# Swapping side chains on a minibinder for an archaeal RNA-binding protein

A lone tryptophan sits in a helix near the end of the target chain, on a surface that mixes hydrophobic and charged side chains. The target is an RNA-binding protein, or perhaps one domain of it, from the Stenosarchaea group. The binder has 63 residues and two main helices. All structures and outcomes here are computed, and none has been checked by experiment.

Target sequence: MRVKKRRFLRERQRRHVLAELKRYLPEGVCFDEARLELVELERSPLGLVLVDGEPLVLMVDERAVPSLRCALEFGIRRGEVVVDAGAVRHVVNGADIMAPGVVRADEDIVRGDVVYVKEEVHGKFLCVGEALVDGPSLRGERGRVVKNIHHVGDELWKLEL

Starting binder: MIAFPFASERDAERMAELIARYDAARAQLIRAARNGGRVSRAERRRLRRLLDEFVELFASYQQ

A model of the two together, with the target as the first chain:
């Protein structure tokens, strides 16, 4: 995976990114004083926004959300999906999340939302995904419920900037 | 206590140790940031290295 190009965000796009991040970031966590730099990637629909050089924002379909590293470092306040210990090896290999593996999920999740998959043992986020159903339907006996977009240890995770 | 279904107890113990070290370092970093202090580049690199170590251990769970 290689960087296609990098540029600092202008004021309008900067404000947009910061506003979108507020939905996810815990109170007291903000990047208002940071320089924001967009990184476009070759052969990937995903992008990154660097916060004072740190890859803390993920761009998904024009949406700005906390990156997986940001979620691990700072936490998130919405979009949480918790999977059982048995699911961990599948998630870290890029597998989608199946309903039987879900222990808990935020009920206000809407189909299409970016969500953060964490494991139940230590509470560490392993994956950024897309909800395929609404929050109340994420748990169940069968079915694929979260698409795995990006996970710890994948090419994007390993990218050096 | 709930634990990962590792084939090796040593790997499970190593994972728990890395997580504890990461959580402690992260808590100090978050506390400094919330009090208006600057988060040093060295502290961020240490957190990043700890995180990469336990991610590598997660990858080994398949074996």
């Amino acid at each position: 995976m290689r960087v296609k190009k990098r540029r600092f965000l202008r004021e309008r796009q900067r404000r947009h990114v910061l506003a979108e991040l507020k939905r996810y970031l815990p109170e007291g966590v903000c990047f208002d004083e940071a320089r924001l730099e967009l990184v476009e990637l070759e052969r990937s629909p995903l992008g990154l926004v660097l916060v004072d050089g740190e890859p803390l924002v993920l761009m998904v379909d024009e949406r700005a959300v906390p990156s997986l590293r940001c979620a691990l470092e700072f936490g998130i306040r919405r979009g949480e999906v918790v999977v059982d210990a048995g699911a961990v090896r599948h998630v870290v290999n890029g597998a989608d999340i199946m309903a039987p593996g879900v222990v808990r999920a935020d009920e206000d999740i809407v189909r299409g939302d970016v969500v953060y998959v964490k494991e139940e043992v230590h509470g560490k986020f392993l994956c950024v995904g897309e909800a395929l159903v609404d929050g109340p339907s994420l748990r169940g006996e069968r079915g694929r419920v979260v698409k795995n977009i990006h996970h710890v240890g994948d090419e994007l995770w390993k990218l050096e900037l | 206590m709930i634990a990962f279904p590792f084939a090796s107890e040593r790997d499970a113990e190593r994972m728990a140790e890395l997580i504890a070290r990461y959580d402690a370092a992260r808590a100090q970093l978050i506390r400094a940031a919330r009090n208006g202090g600057r988060v040093s580049r060295a502290e961020r690199r240490r957190l990043r290295r700890l995180l990469d170590e336990f991610v590598e251990l997660f990858a080994s769970y398949q074996q």

At each step a script makes swaps in the incumbent, the best binder so far, and the result is compared with it. Swapped residues always belong to the binder.

Step 1. With isoleucine in place of Phe4 and valine in place of Leu51, predicted binding is essentially unchanged, so the starting design stays. Phe4, in the opening loop, touches the target's Ala85, Val88, Glu119, Val121 and His122, while isoleucine reaches only Val121. On the second helix, valine keeps the target's Trp157 but loses Leu72. These lost contacts apparently matter little.

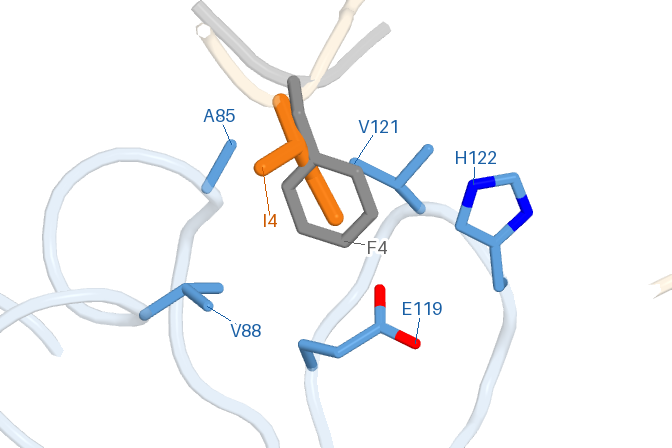
Isoleucine in place of Phe4 near the target's Val121 and His122, with the old side chain gray, the new one orange and target residues blue. Each close-up shows one of several predicted models, with close polar atoms joined by dashes; the text counts only contacts that most of the models share.

Step 2. Methionine in place of Leu51 and tyrosine in place of Phe58 are predicted to strengthen binding, and both carry forward. Long, flexible methionine retains the target's Leu72 and Trp157 and adds Lys124 and Val152, plausibly filling this hydrophobic patch better. Tyrosine keeps the target's Val88 and trades Leu126 for Ala85. The binder also shifts, so neither swap can claim the gain alone.

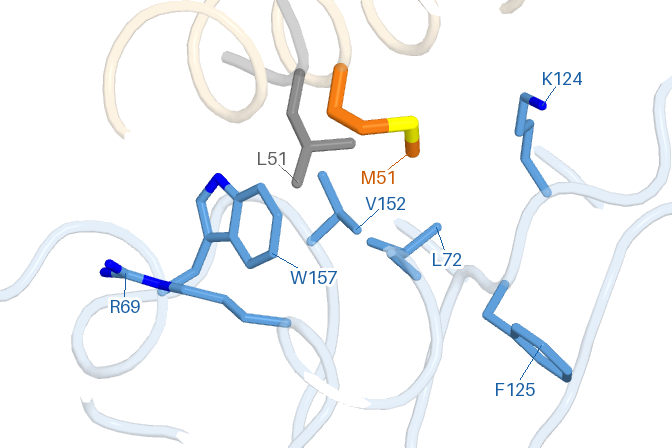
Methionine in place of Leu51 among the target's Leu72, Lys124, Val152 and Trp157.

Step 3. Isoleucine in place of Leu29, with lysine in place of Arg41, outperforms in silico and becomes the incumbent. On the first helix, isoleucine keeps the target's Glu73 but leaves Phe74, which binder Ala33 now touches. Arg41 only grazes the target, whereas lysine forms a salt bridge with its Glu54, a possible source of the gain.

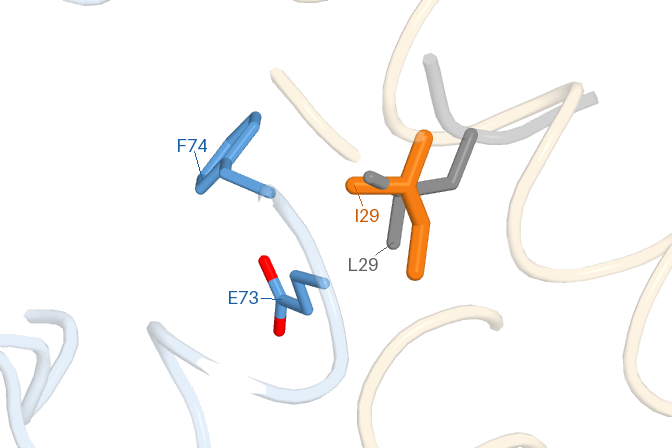
Isoleucine in place of Leu29 beside the target's Glu73 and Phe74.

Step 4. Given asparagine in place of Asp23 and serine in place of Phe54, the design is expected to be a much weaker binder and is dropped. The salt bridge from Asp23 to the target's Lys124 becomes a hydrogen bond. Serine is too small to replace the ring lying against the target's Glu119, His122 and Lys124. Losing both charge pairing and packing around one lysine probably explains the fall.

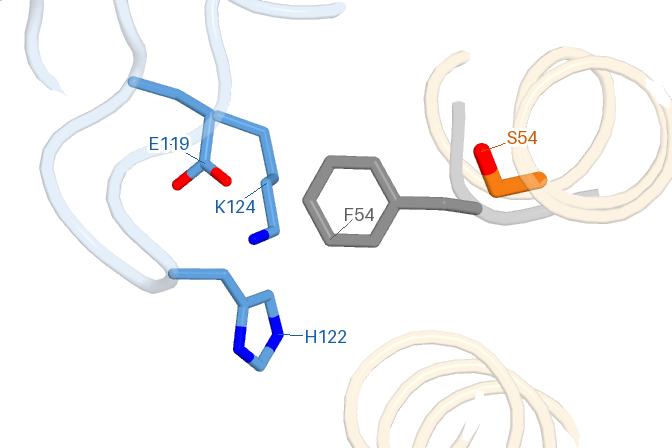
Serine in place of Phe54, with the target's Glu119, His122 and Lys124.

Step 5. With threonine in place of Ile19 and tryptophan in place of Lys41, predicted binding is sharply reduced, and the incumbent stands. Threonine still meets the target's His122 and adds a hydrogen bond, though burying a hydroxyl may cost more than that bond repays. Tryptophan gives up the bridge to the target's Glu54 and finds no lasting partner.

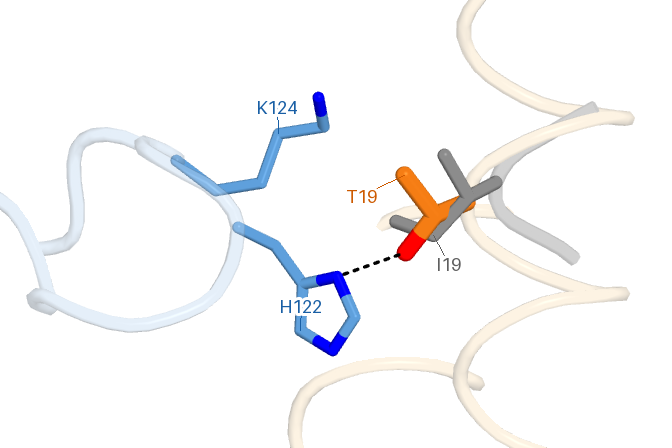
Threonine in place of Ile19 near the target's His122 and Lys124.

Step 6. This step puts proline in place of Ile2, methionine in place of Tyr22, glutamine in place of Arg26 and glutamine in place of Met51. It underperforms in silico and is discarded. Proline gains the target's Glu120, but positions 22 and 26 lose hydrogen bonds to the target backbone at Leu72 and Glu73, respectively. Gln51 bonds to the target's Arg69 while leaving Lys124 and Val152, and the binder shifts. A polar amide may suit that hydrophobic patch poorly.

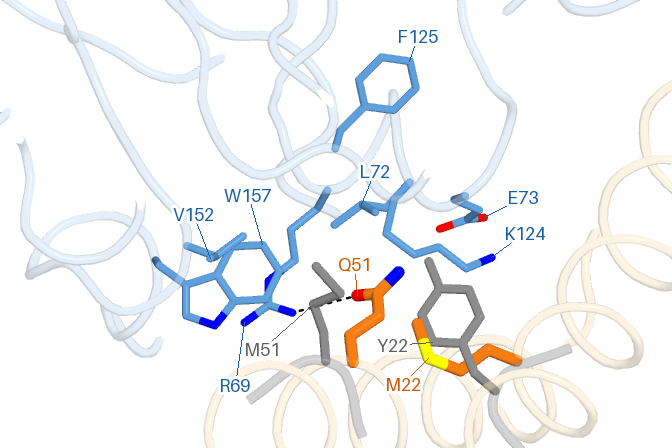
Glutamine in place of Met51 and methionine in place of Tyr22, around the target's Leu72, Lys124 and Trp157.

Step 7. Methionine in place of Arg26, lysine in place of Ile29, arginine in place of Ile30 and valine in place of Lys41 are together inferior by the score, and none is kept. Lys29 bridges to the target's Glu54 and Glu73, and Arg30 bonds to the Glu73 backbone. These gains seem not to offset the losses: Met26 cannot make arginine's hydrogen bonds, position 30 leaves the target's Phe74, and Val41 has no steady contact.

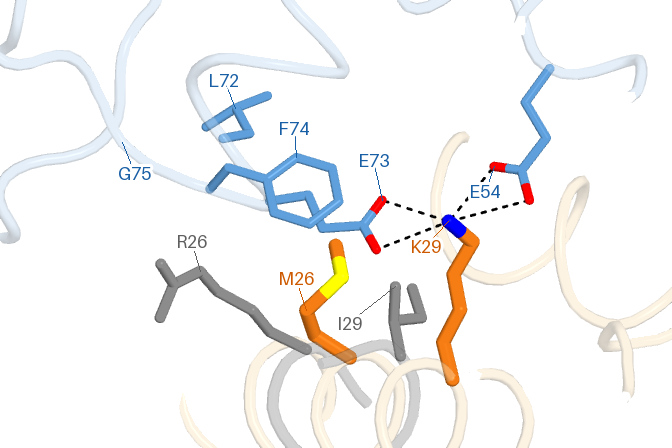
Methionine in place of Arg26 and lysine in place of Ile29, with the target's Glu54, Leu72 and Glu73.

Step 8. Glutamate in place of Arg26 and threonine in place of Gln63 are predicted to weaken binding greatly, so the incumbent remains. Gln63 hardly touches the target, which makes position 26 the likelier cause. Arginine donates hydrogen bonds to the backbone of the target's Leu72 and Glu73. Glutamate cannot, and it brings negative charge toward an acidic residue.

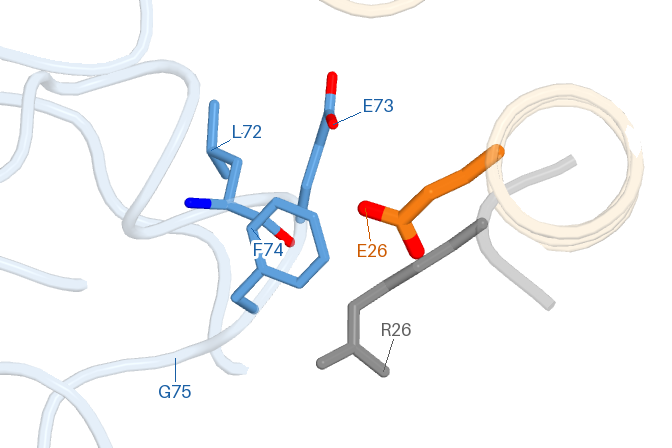
Glutamate in place of Arg26 beside the target's Leu72 and Glu73.

Step 9. With valine in place of Arg26, isoleucine in place of Arg48, methionine in place of Tyr58 and leucine in place of Gln62, the design badly underperforms in silico and is set aside. Valine forfeits the backbone hydrogen bonds, and isoleucine loses a bridge to the target's Glu160. Tyr58, by now hydrogen-bonded to the target's Glu119 and touching Ala85, Val88 and Val121, gives way to a methionine touching only Val88. Leucine leaves the target's Arg89. The blame cannot be apportioned.

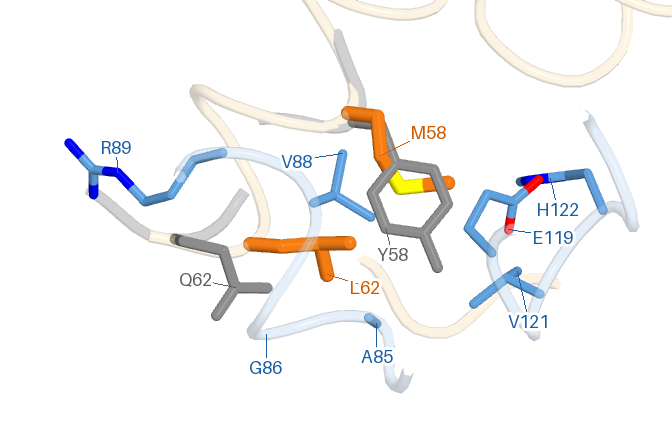
Methionine in place of Tyr58 and leucine in place of Gln62, near the target's Val88, Arg89 and Glu119.

Step 10. Next come tryptophan in place of Phe4, tyrosine in place of Met15, lysine in place of Ile30 and valine in place of Arg44. Predicted binding is greatly reduced, and the swaps are dropped. Tryptophan widens its contacts and tyrosine keeps the target's His122, but the binder shifts. Lysine abandons the target's Phe74, and valine loses Arg44's bridges to the target's Glu54 and Glu73, losses that plausibly outweigh the extra packing.

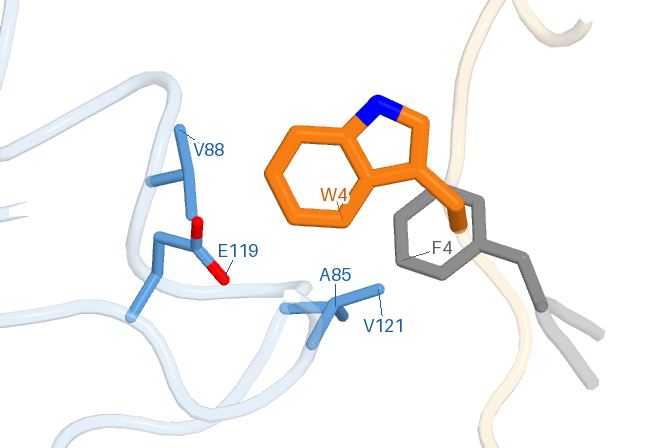
Tryptophan in place of Phe4 among the target's Ala85, Val88, Glu119 and Val121.

Step 11. With leucine in place of each of Phe4, Ile30 and Asp52, and phenylalanine in place of Leu47, the design is expected to be a weaker binder and is not kept. Phe47 gains packing on the target's Leu72 and Glu73, and Leu30 holds Phe74, while Leu4 loses Val121. Leu52 cannot accept the hydrogen bond that aspartate takes from the target's Trp157, which may be the costlier loss.

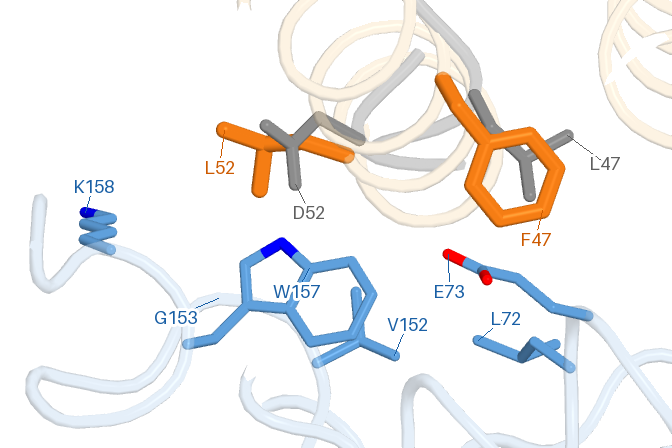
Leucine in place of Asp52 and phenylalanine in place of Leu47, with the target's Leu72, Glu73 and Trp157.

Step 12. Proline in place of Ile2, valine in place of Ile19, glutamine in place of Arg26 and histidine in place of Ala33 are superior by the score, making a new incumbent. Histidine extends alanine's contact with the target's Phe74 to Val29 and Phe31 and bonds to the Cys30 backbone, a likely contributor. Valine retains the target's His122, and glutamine still bonds to the Leu72 backbone. Pro2, again on the target's Glu120, and Gln26 also appear in step 6, so suspicion there falls on the other two swaps.

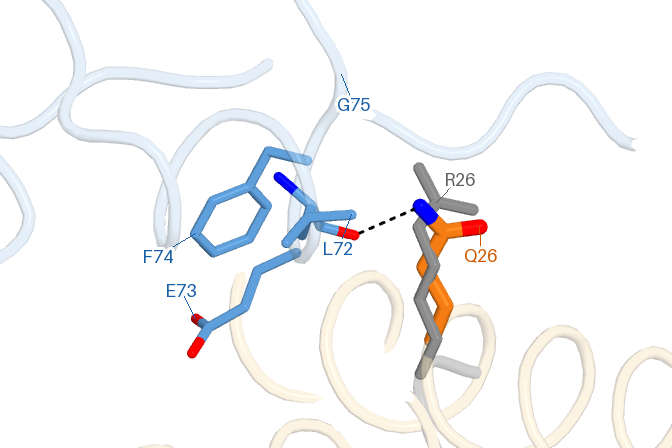
Glutamine in place of Arg26 beside the target's Leu72 and Glu73.

Step 13. Methionine in place of Tyr22 and tyrosine in place of Phe54 leave predicted binding about the same, and the incumbent holds. Methionine keeps the target's Lys124 but loses Leu72. Tyrosine preserves the ring's packing and adds hydrogen bonds to the target's Glu119 and His122. Since Met22 appears tolerable, Gln51 becomes the main suspect in step 6.

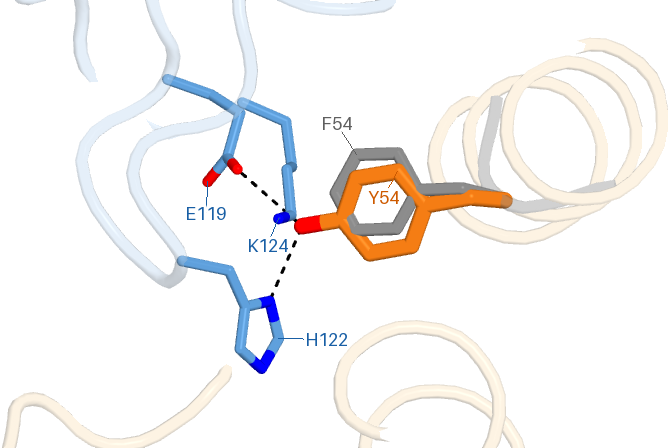
Tyrosine in place of Phe54, with the target's Glu119, His122 and Lys124.

Step 14. With aspartate in place of Arg38 and glutamine in place of Arg45, the design performs comparably in silico and is not adopted. Loop position 38 has no steady contact either way. Bridges from binder positions 45 and 48 to the target's Glu160 vanish, as does the one from Lys41 to the target's Glu54. They seem dispensable here, which casts doubt on the Lys41 bridge as the explanation for steps 3 and 5.

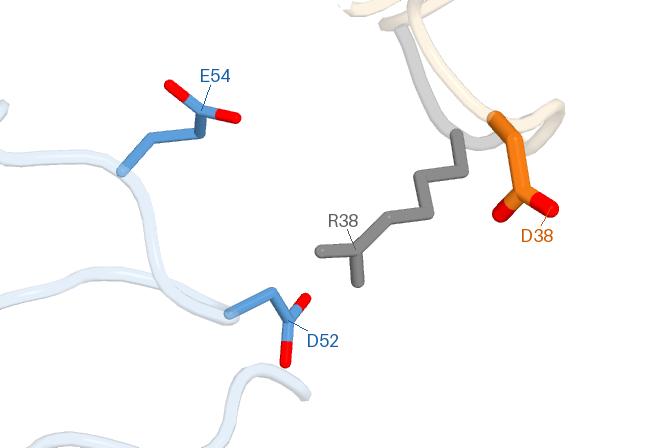
Aspartate in place of Arg38, with the target's Asp52 and Glu54.

Step 15. Tyrosine in place of Phe54, now with methionine in place of Gln62, is roughly level by the score, so nothing carries forward. Tyrosine repeats its hydrogen bonds, while methionine loses glutamine's bonds to the backbone of the target's Ala85 and Arg89. Position 54 appears to accept either ring.

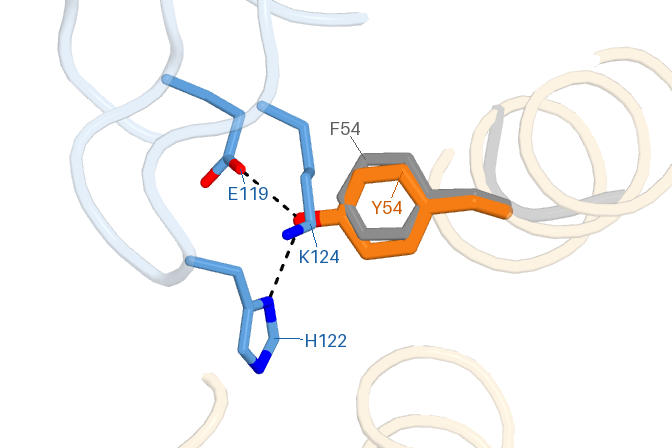
Tyrosine in place of Phe54 against the target's Glu119, His122 and Lys124.

Step 16. With valine in place of Met1 and methionine in place of Gln62, predicted binding is about unchanged, and the incumbent stays. Valine gains the target's His122. This time methionine rests on the target's Ala85 and bonds to Arg89 through its backbone. The binder's ends seem tolerant of these swaps.

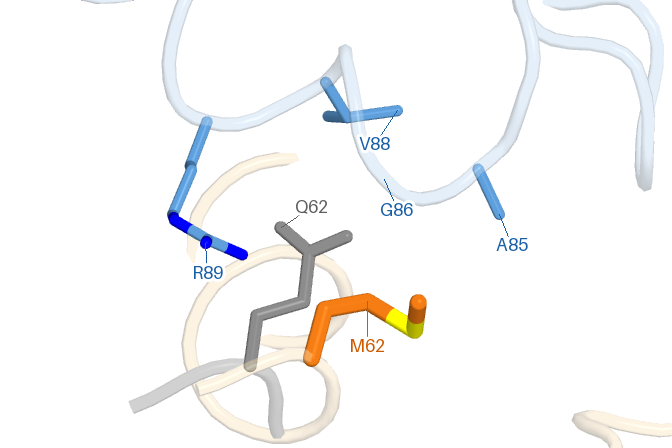
Methionine in place of Gln62 near the target's Ala85 and Arg89.

Step 17. Lysine in place of Arg44 and glycine in place of Arg48 are predicted to weaken binding markedly and are discarded. Lysine keeps the bridge to the target's Glu73 but not the one to Glu54. Glycine gives up packing on the target's Arg69 and Trp157 and the bridge to Glu160. Given step 14, lost packing or a glycine-loosened helix is a likelier cause than the Glu160 bridge.

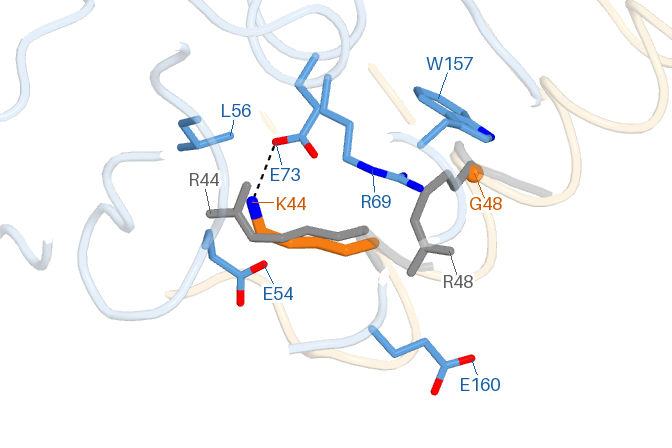
Lysine in place of Arg44 and glycine in place of Arg48, near the target's Glu54, Glu73 and Trp157.

The best design comes from step 12 and combines the swaps of steps 2, 3 and 12. It is expected to be a much stronger binder than the start, and its interface is predicted with confidence.

Final binder: MPAFPFASERDAERMAELVARYDAAQAQIIRAHRNGGRVSKAERRRLRRLMDEFVELYASYQQ

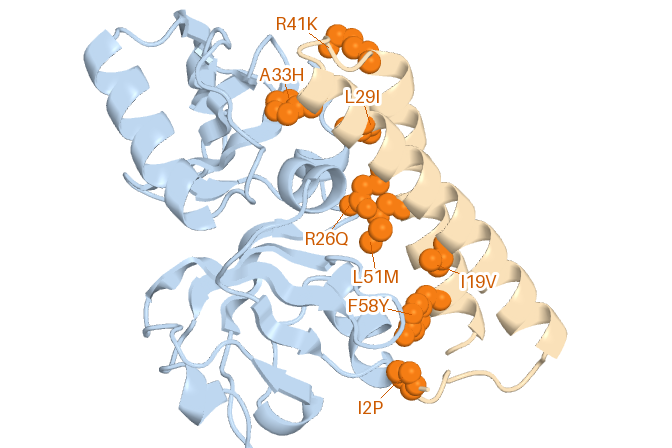
The final complex, with the target pale blue, the binder pale orange and side chains that differ from the start as orange spheres.

The predictions favor a binder that covers this target's hydrophobic patches, though grouped swaps make each preference an inference. On the second helix, that means methionine at 51 against the target's Leu72, Val152 and Trp157, an aromatic ring at 54 beside His122 and Lys124, and tyrosine at 58 over Ala85 and Val88. On the first, it means a hydrophobic residue at 19 for the target's His122, and isoleucine at 30 with histidine at 33 around Phe74.

The favored polar groups are binder Asp23 facing the target's Lys124, Asp52 facing Trp157, and Arg44 reaching Glu54 and Glu73, with Arg48 lying along Trp157. Position 26 suits a donor, glutamine or arginine, for the target's Leu72 backbone. The predictions argue against an acid at 26, a charge at 30, a polar residue at 19 or 51, serine at 54 and glycine at 48.